Designing a helical minibinder against a Rhizopogon lectin domain

A surface that mixes carboxylates, exposed backbone and nonpolar side chains presents a chemical problem: a binder has to cover the nonpolar groups while compensating the polar ones for any water it displaces. The site considered here, on a ricin B lectin domain-containing protein from Rhizopogon, was of this kind and consisted mostly of loops.

The target sequence was: MSAFPSSGVYAIKFVKLGCYAAIPKGENILEGLYRTMEPVAIKWELKYVDESTDERVCTLTDIDSEDCLGVASVQSNMPVQRMSPTQEWKLKRTDEGFAIYQVANDITYAWSLSQAGEPVLISESMPLQSWAFE

The starting minibinder, of 86 residues, was: MTYEEVLAEAKKMVKFKELVKRLYDEGIELSEEELEEIRENQRHYSNVMYVQGAKLSKEEKEKMKEYMAQFKELKAIYHALMRQAQ

A model of the two together, with the target as the first chain:
């Protein structure tokens, strides 16, 4: 069982495929991309809202801008994107890493990626997908 | 956005795809201002297709399926153009 990452700066890897949560230069939608020579936003500052609790609520912020990762609406198939104002995400341990999610109406909407080159979406589908902070 | 609005923007997106393809195929050098205009349009159409598209009904999404395929073609050509312009 992996320890929760400390507050800090990470690349966020989709464990199943080994690609990374990244935003190509000039865009706002988070995608699953392999490391390439192209300029991308790929390093995210994780800050816990309250480090004194077992609640794992955090923000994820592009280290090169002040924009955070968020969603325009908490519903299935909504892409994660760089936006303002800051939004909170919850982390939950999985077998191989962490799920990253928000909750609306008692429904968990977690980061989901179907294949490399596609947007990272939030989805209520199970099982939860694993992300690693590197 | 309504379905009709999304459809109208998707049609404009197809025309934008043809422009991006021509710029890429012909190797046209672009100023930073021109590149930023292209990036702004790409962000706009990404919002239309991914963000606004997510709000459509299942039936409306099915009607948009061919436009989503064309948008994915645009994405590929757009990234190729941005690499060429480096």
């Amino acid at each position: 069982m992996s320890a929760f990452p400390s507050s800090g700066v990470y690349a966020i890897k989709f464990v199943k495929l080994g690609c990374y949560a990244a935003i190509p230069k000039g865009e706002n939608i988070l995608e699953g991309l392999y490391r390439t020579m192209e300029p991308v936003a790929i390093k995210w500052e994780l800050k816990y809202v309250d480090e004194s609790t077992d609640e794992r609520v955090c923000t994820l912020t592009d280290i090169d801008s002040e924009d955070c990762l968020g969603v325009a609406s908490v519903q299935s198939n909504m892409p994660v994107q760089r936006m303002s104002p800051t939004q909170e995400w919850k982390l939950k341990r999985t077998d191989e890493g962490f799920a990253i999610y928000q909750v609306a109406n008692d429904i968990t909407y977690a980061w989901s990626l179907s294949q490399a080159g596609e947007p990272v979406l939030i989805s209520e589908s199970m099982p939860l997908q694993s992300w690693a902070f590197e | 956005m309504t379905y009709e609005e999304v459809l109208a923007e998707a049609k404009k997106m197809v025309k934008f795809k043809e422009l991006v393809k021509r710029l890429y195929d012909e190797g046209i050098e672009l100023s930073e201002e021109e590149l930023e205009e292209i990036r702004e349009n790409q962000r706009h159409y990404s919002n239309v297709m991914y963000v606004q598209g997510a709000k459509l009904s299942k039936e409306e999404k099915e009607k948009m399926k061919e436009y989503m395929a064309q948008f994915k073609e645009l994405k590929a050509i757009y990234h190729a153009l941005m690499r060429q312009a480096q």

The binder faced the target with its second and third helices. Each design added one binder mutation to the best sequence so far, the current lead, and was compared with it. All structures and effects on binding came from computation, and none from measurement.

The first design carried Lys55Gln in helix 2, where the lysine lay against the target's Met78. It scored below the starting sequence, which remained the current lead. Glutamine still rested on Met78, so the contacts offered no clear explanation.

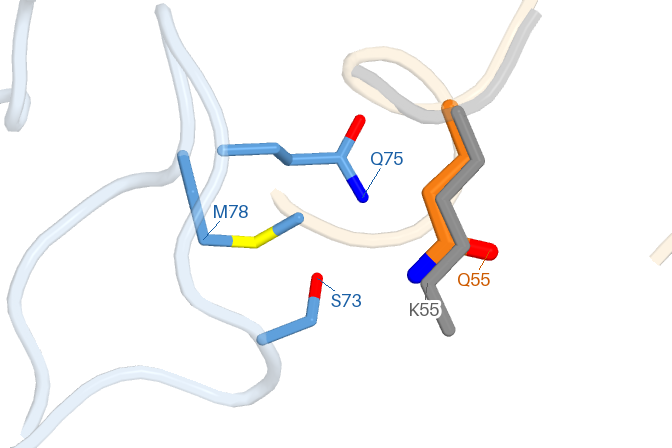
Lys55Gln, with the old side chain in gray, the new in orange, and target residues Ser73, Gln75 and Met78 in blue. Each close-up shows one of several predicted models, with close polar atoms joined by dashes; some don't hold up in repeat predictions, and the text doesn't count them.

His79Asn, in helix 3, replaced a histidine that leaned on the target's Pro24 and hydrogen bonded to its Glu27. The design scored about level with the current lead and was not kept. Asparagine made no lasting contact, while the binder's Lys75 gained a salt bridge to Glu27 and lost its hydrogen bond to the backbone of target Gly117. These changes may have offset one another.

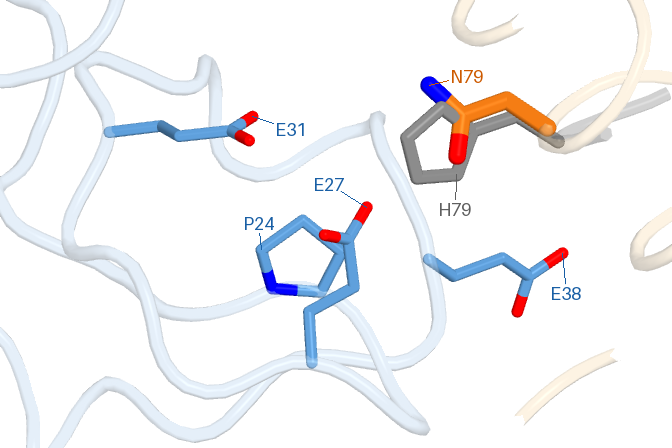
His79Asn beside target Pro24, Glu27, Glu31 and Glu38.

Tyr50His altered a helix 2 residue whose side chain sat against Ile29 and Pro119 of the target. The result was a far poorer predicted binder, for which no reliable binding pose emerged. The smaller, more polar imidazole probably could not replace tyrosine over these nonpolar residues.

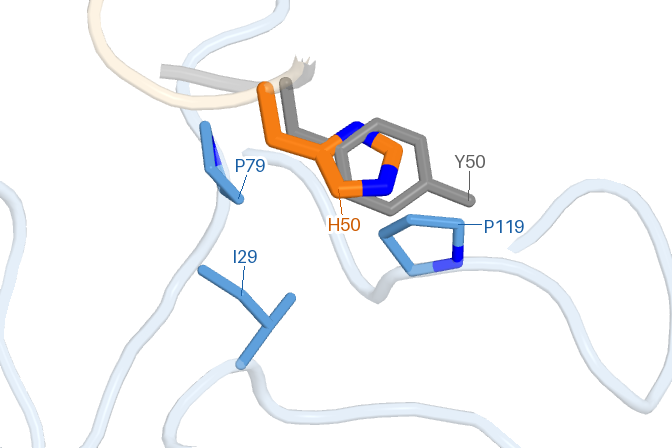
Tyr50His with target Ile29, Pro79 and Pro119.

In helix 3, Lys61Gln changed a lysine that only grazed the target's Asn77. This design was superior by the score and became the current lead. Glutamine had no steady partner on the target, so direct contacts did not account for the gain.

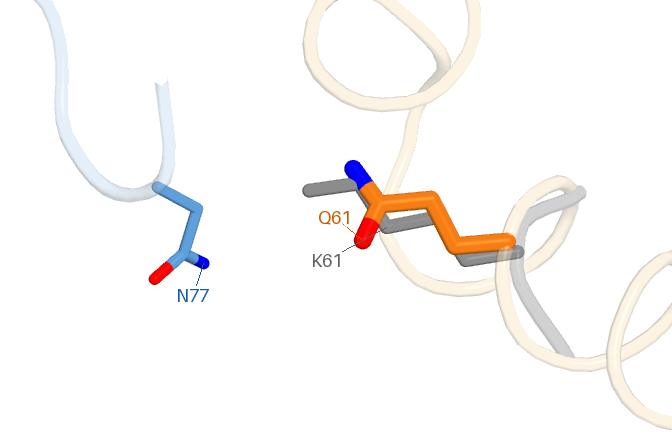
Lys61Gln near target Asn77.

Ser46Ala removed a hydroxyl from a helix 2 residue in marginal contact with the target's Ile29. The design scored above the current lead, and the mutation was carried forward alongside Lys61Gln. Alanine touched Ile29 just as lightly. Its greater helix propensity, or its better match to a nonpolar neighbor, may have been responsible.

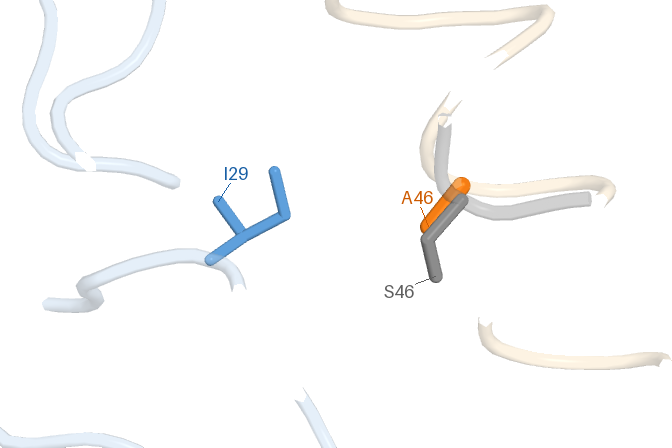
Ser46Ala next to target Ile29.

Ala54Ser added a hydroxyl in helix 2, where alanine rested on the target's Met78 and hydrogen bonded through its backbone to the target's Gln75. By the score, the design was greatly inferior. Serine preserved both interactions and added a hydrogen bond to the backbone of target Asn77, so no lost contact explained the decline. Possibly even a small addition was costly so close to this loop.

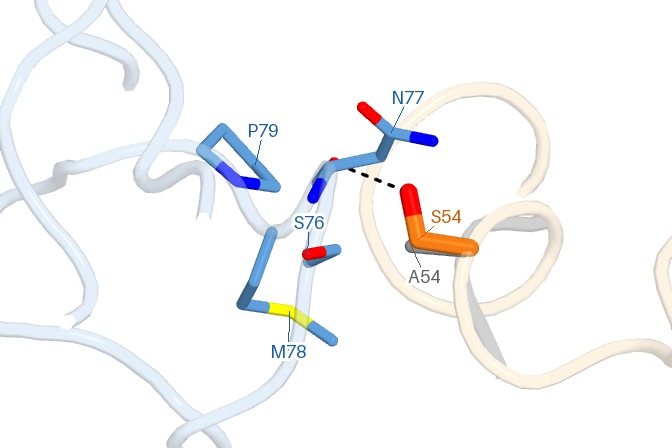
Ala54Ser alongside target Ser76, Asn77, Met78 and Pro79.

Val51Tyr, also in helix 2, replaced a valine that nestled against the target's Pro79. It scored far below the current lead. The variant could not be placed on the target with confidence, and a plausible inference was that the ring exceeded the space available.

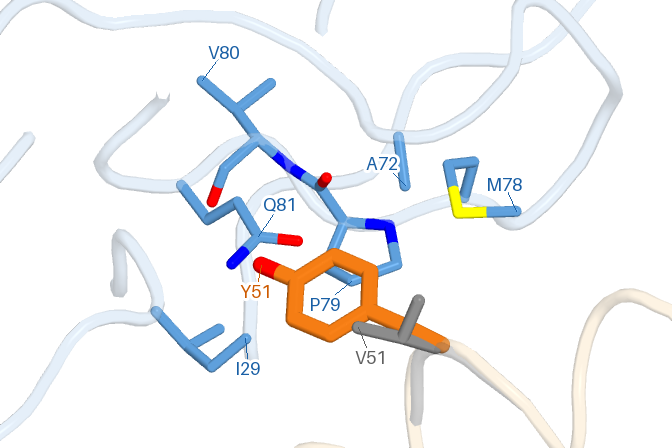
Val51Tyr laid onto the earlier design's pose, among target residues including Ile29, Met78, Pro79 and Gln81.

Gln42Phe put an aromatic ring at a helix 2 position that had no persistent contact with the target. Predicted binding was essentially unchanged, and glutamine was retained. The phenylalanine did reach the target's Glu27, but a nonpolar ring probably gained little from lying against a charged residue.

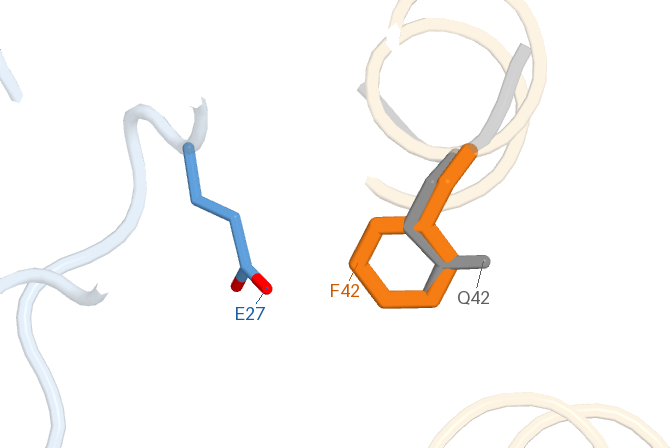
Gln42Phe with target Glu27.

Lys72Arg exchanged one cation for another in helix 3, where lysine formed a salt bridge with the target's Glu118. The two designs scored much alike, so the current lead stood. Arginine kept the bridge, suggesting that either side chain could supply the charge. Elsewhere, the binder's Arg39 came near the similarly charged Lys25 of the target.

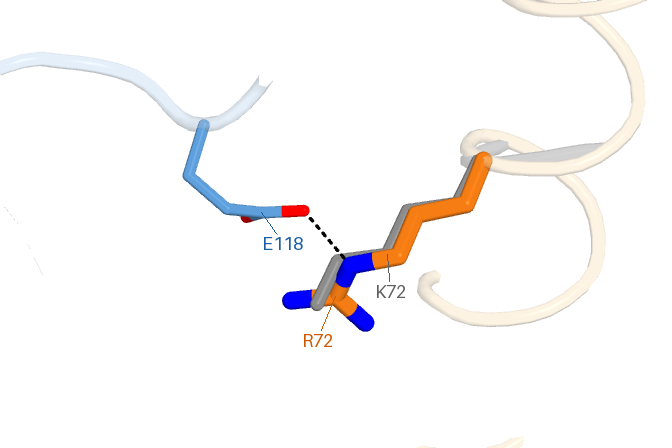
Lys72Arg and target Glu118.

Ala54Thr introduced a branched side chain in place of the alanine that contacted target Met78 and, through its backbone, Gln75. This was a much poorer predicted binder. Threonine kept those contacts, lay against target Asn77 and hydrogen bonded to its backbone. As with serine, extra contacts brought no benefit, perhaps because they came with added bulk and lower helix propensity.

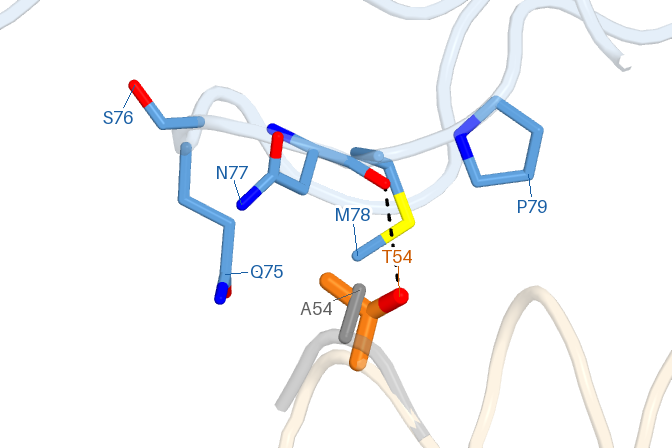
Ala54Thr beside the target segment from Gln75 to Pro79.

Arg43Ala shortened a helix 2 arginine that lay across the target's Gly26 and Glu27 and hydrogen bonded to the Gly26 backbone. The design fell far below the current lead in score. Alanine merely brushed Gly26, which suggested that the reach and hydrogen bond donors of arginine helped to secure this loop.

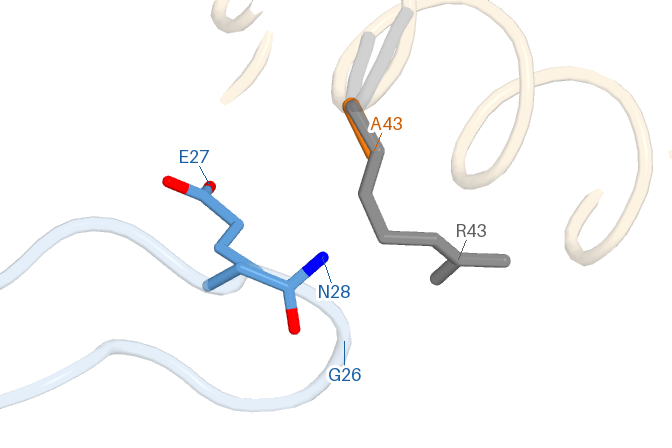
Arg43Ala with target Gly26, Glu27 and Asn28.

Met68Gln changed a helix 3 methionine that had no regular contact with the target. The design was neither superior nor inferior by any clear margin and was set aside. The new glutamine likewise found no partner. The binder's Ala54 gained a contact with target Asn77, and its Gln61 a hydrogen bond to the same residue, without evident net benefit.

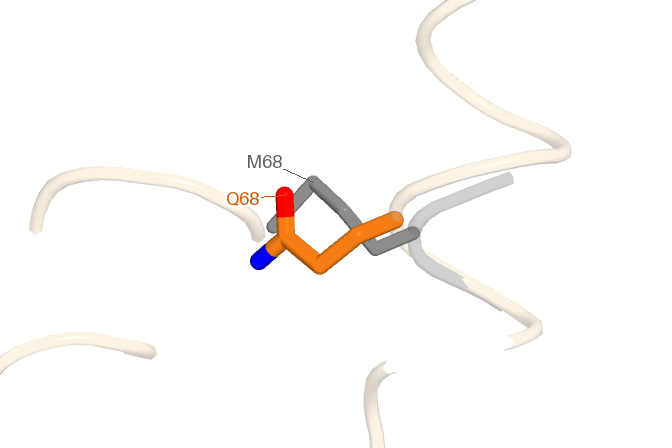
Met68Gln, with no target residue close enough to be drawn.

His79Arg revisited the helix 3 histidine, which in the current lead only skimmed the target's Pro24 and Glu27. The design was a better predicted binder and took over as the current lead. Arginine formed salt bridges with target Glu27 and Glu31, while the binder's Tyr78 gained a contact with Glu27 and its Arg43 lost one. A long cationic side chain probably complemented this acidic patch in a way that neither histidine nor asparagine could.

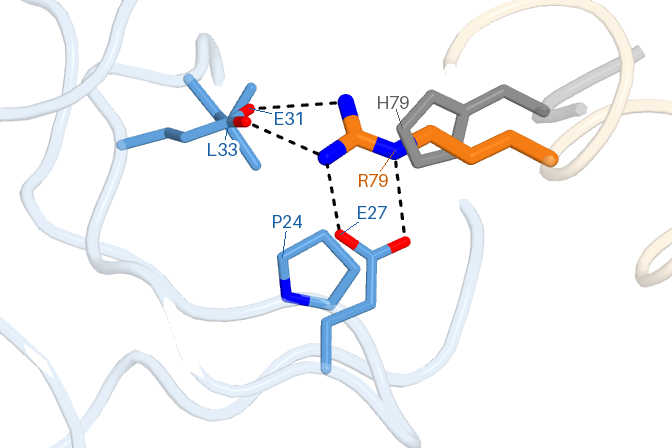
His79Arg among target Pro24, Glu27, Glu31 and Leu33.

Ala54Glu placed a carboxylate where alanine met the target's Met78 and made its backbone hydrogen bond to Gln75. It scored well below the current lead, by a large margin. Glutamate lay against target Asn77 and Met78, but the bond to Gln75 was gone, consistent with a larger residue disturbing the close fit of helix and loop.

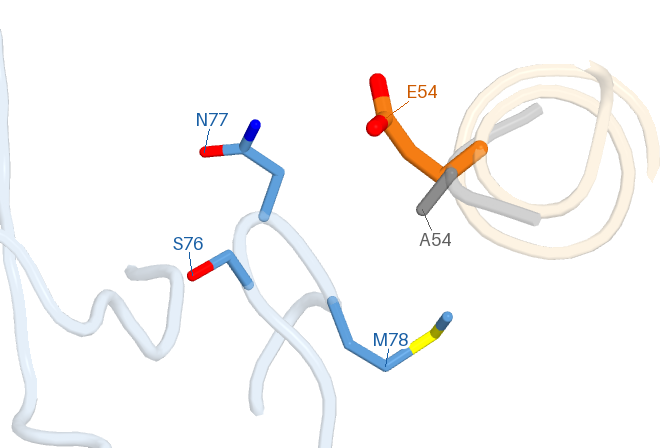
Ala54Glu near target Ser76, Asn77 and Met78.

Arg83Lys concerned the end of helix 3. This arginine had formed a salt bridge with the target's Glu38 in the starting complex but had no stable contact in the current lead. The score hardly moved, and the mutation was not adopted. Lysine made only glancing contact with Glu38, so the position appeared peripheral by this stage.

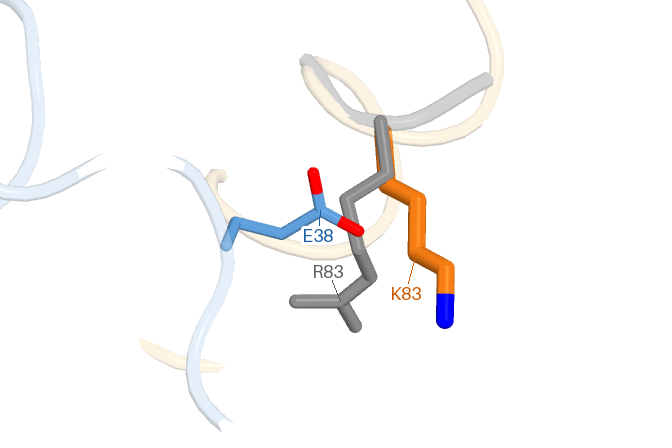
Arg83Lys with target Glu38.

Tyr78Trp enlarged a helix 3 aromatic residue that rested on the target's Glu27. The design was inferior by the score. Tryptophan kept that contact and added a hydrogen bond to Glu27, and the binder's Arg83 regained its bridge to target Glu38. However, the binder's Lys75 lost its hydrogen bond to the backbone of target Gly117, hinting that the larger ring shifted the helix unfavorably.

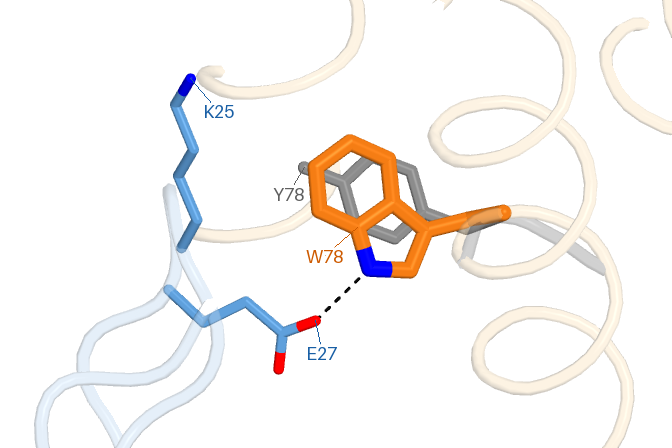
Tyr78Trp beside target Lys25 and Glu27.

Ala54Arg brought a long, positive side chain to the helix 2 alanine that engaged target Met78 and Gln75. It gave a far poorer predicted binder. Both original interactions disappeared, and arginine lay instead against the target's Asn77 and Leu121. Since neutral, negative and positive replacements had all fared badly, limited space seemed a likelier cause than charge.

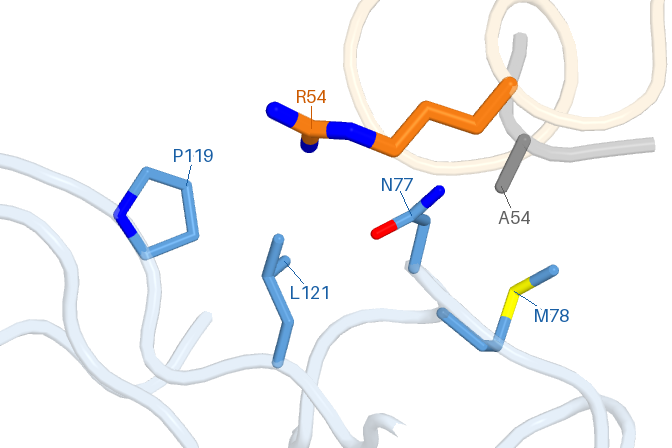
Ala54Arg with target Asn77, Met78, Pro119 and Leu121.

Lys55Leu substituted a hydrocarbon side chain for the helix 2 lysine lying on the target's Met78. The design scored on a par with the current lead, which was retained. Leucine maintained the contact. Taken with the poorer result for glutamine, this suggested that the aliphatic portion of lysine mattered more than its charge.

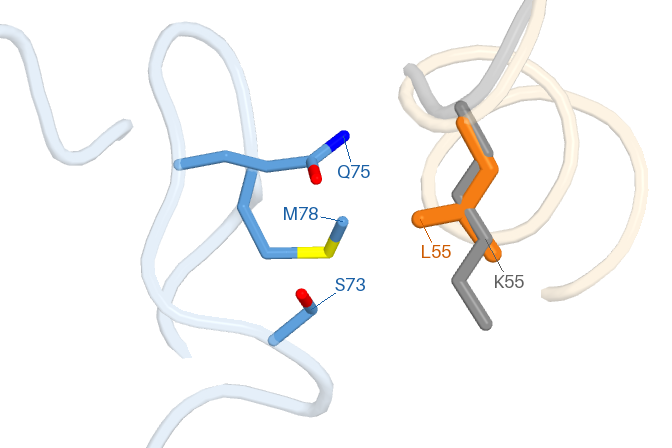
Lys55Leu near target Ser73, Gln75 and Met78.

Tyr50Arg exchanged the helix 2 ring that covered target Ile29 and Pro119 for a flexible cation. The design was far inferior by the score. As with histidine, no dependable pose was obtained, supporting the inference that this patch called for a broad, largely nonpolar face.

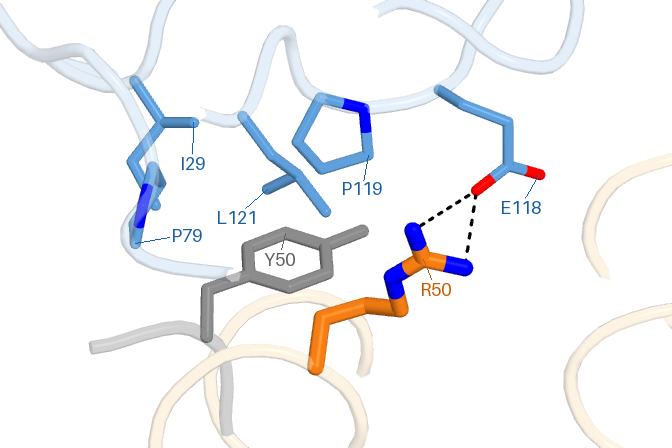
Tyr50Arg among target Ile29, Pro79, Glu118, Pro119 and Leu121.

The best design overall combined Ser46Ala, Lys61Gln and His79Arg. It was a far better predicted binder than the starting sequence, and its interface was modelled with confidence.

Its sequence was: MTYEEVLAEAKKMVKFKELVKRLYDEGIELSEEELEEIRENQRHYANVMYVQGAKLSKEEQEKMKEYMAQFKELKAIYRALMRQAQ

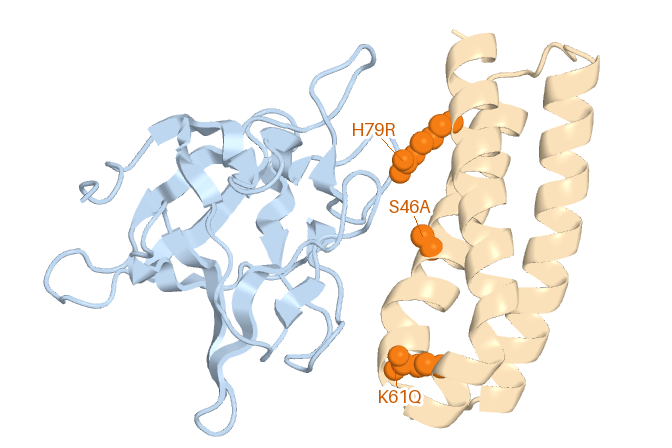
The final complex, with the target in pale blue, the binder in pale orange, and the side chains of Ser46Ala, Lys61Gln and His79Arg as orange spheres.

Overall, the predictions favored a close steric fit along helix 2. They called for tyrosine at binder position 50 over the target's Ile29 and Pro119, a compact nonpolar residue such as valine at 51 against its Pro79, and alanine at 54 beside its Met78. Position 55 suited an aliphatic stretch, from lysine or leucine, on the same methionine, and position 43 an arginine able to reach the backbone of target Gly26. Along helix 3 they favored cations facing the target's glutamates: lysine or arginine at 72 for Glu118, and arginine at 79 for Glu27 and Glu31. The binder's Lys75 also paired with Glu31, although it was never varied. Alanine at 46 and glutamine at 61 were preferred despite making little or no contact.

The predictions argued most strongly against enlarging the binder's Ala54, placing a bulky ring at 51, exchanging Tyr50 for a more polar or charged residue, and truncating Arg43. Less strongly, they disfavored glutamine at 55 and tryptophan at 78. On this surface, an added hydrogen bond or contact was not in itself a sign of better predicted binding.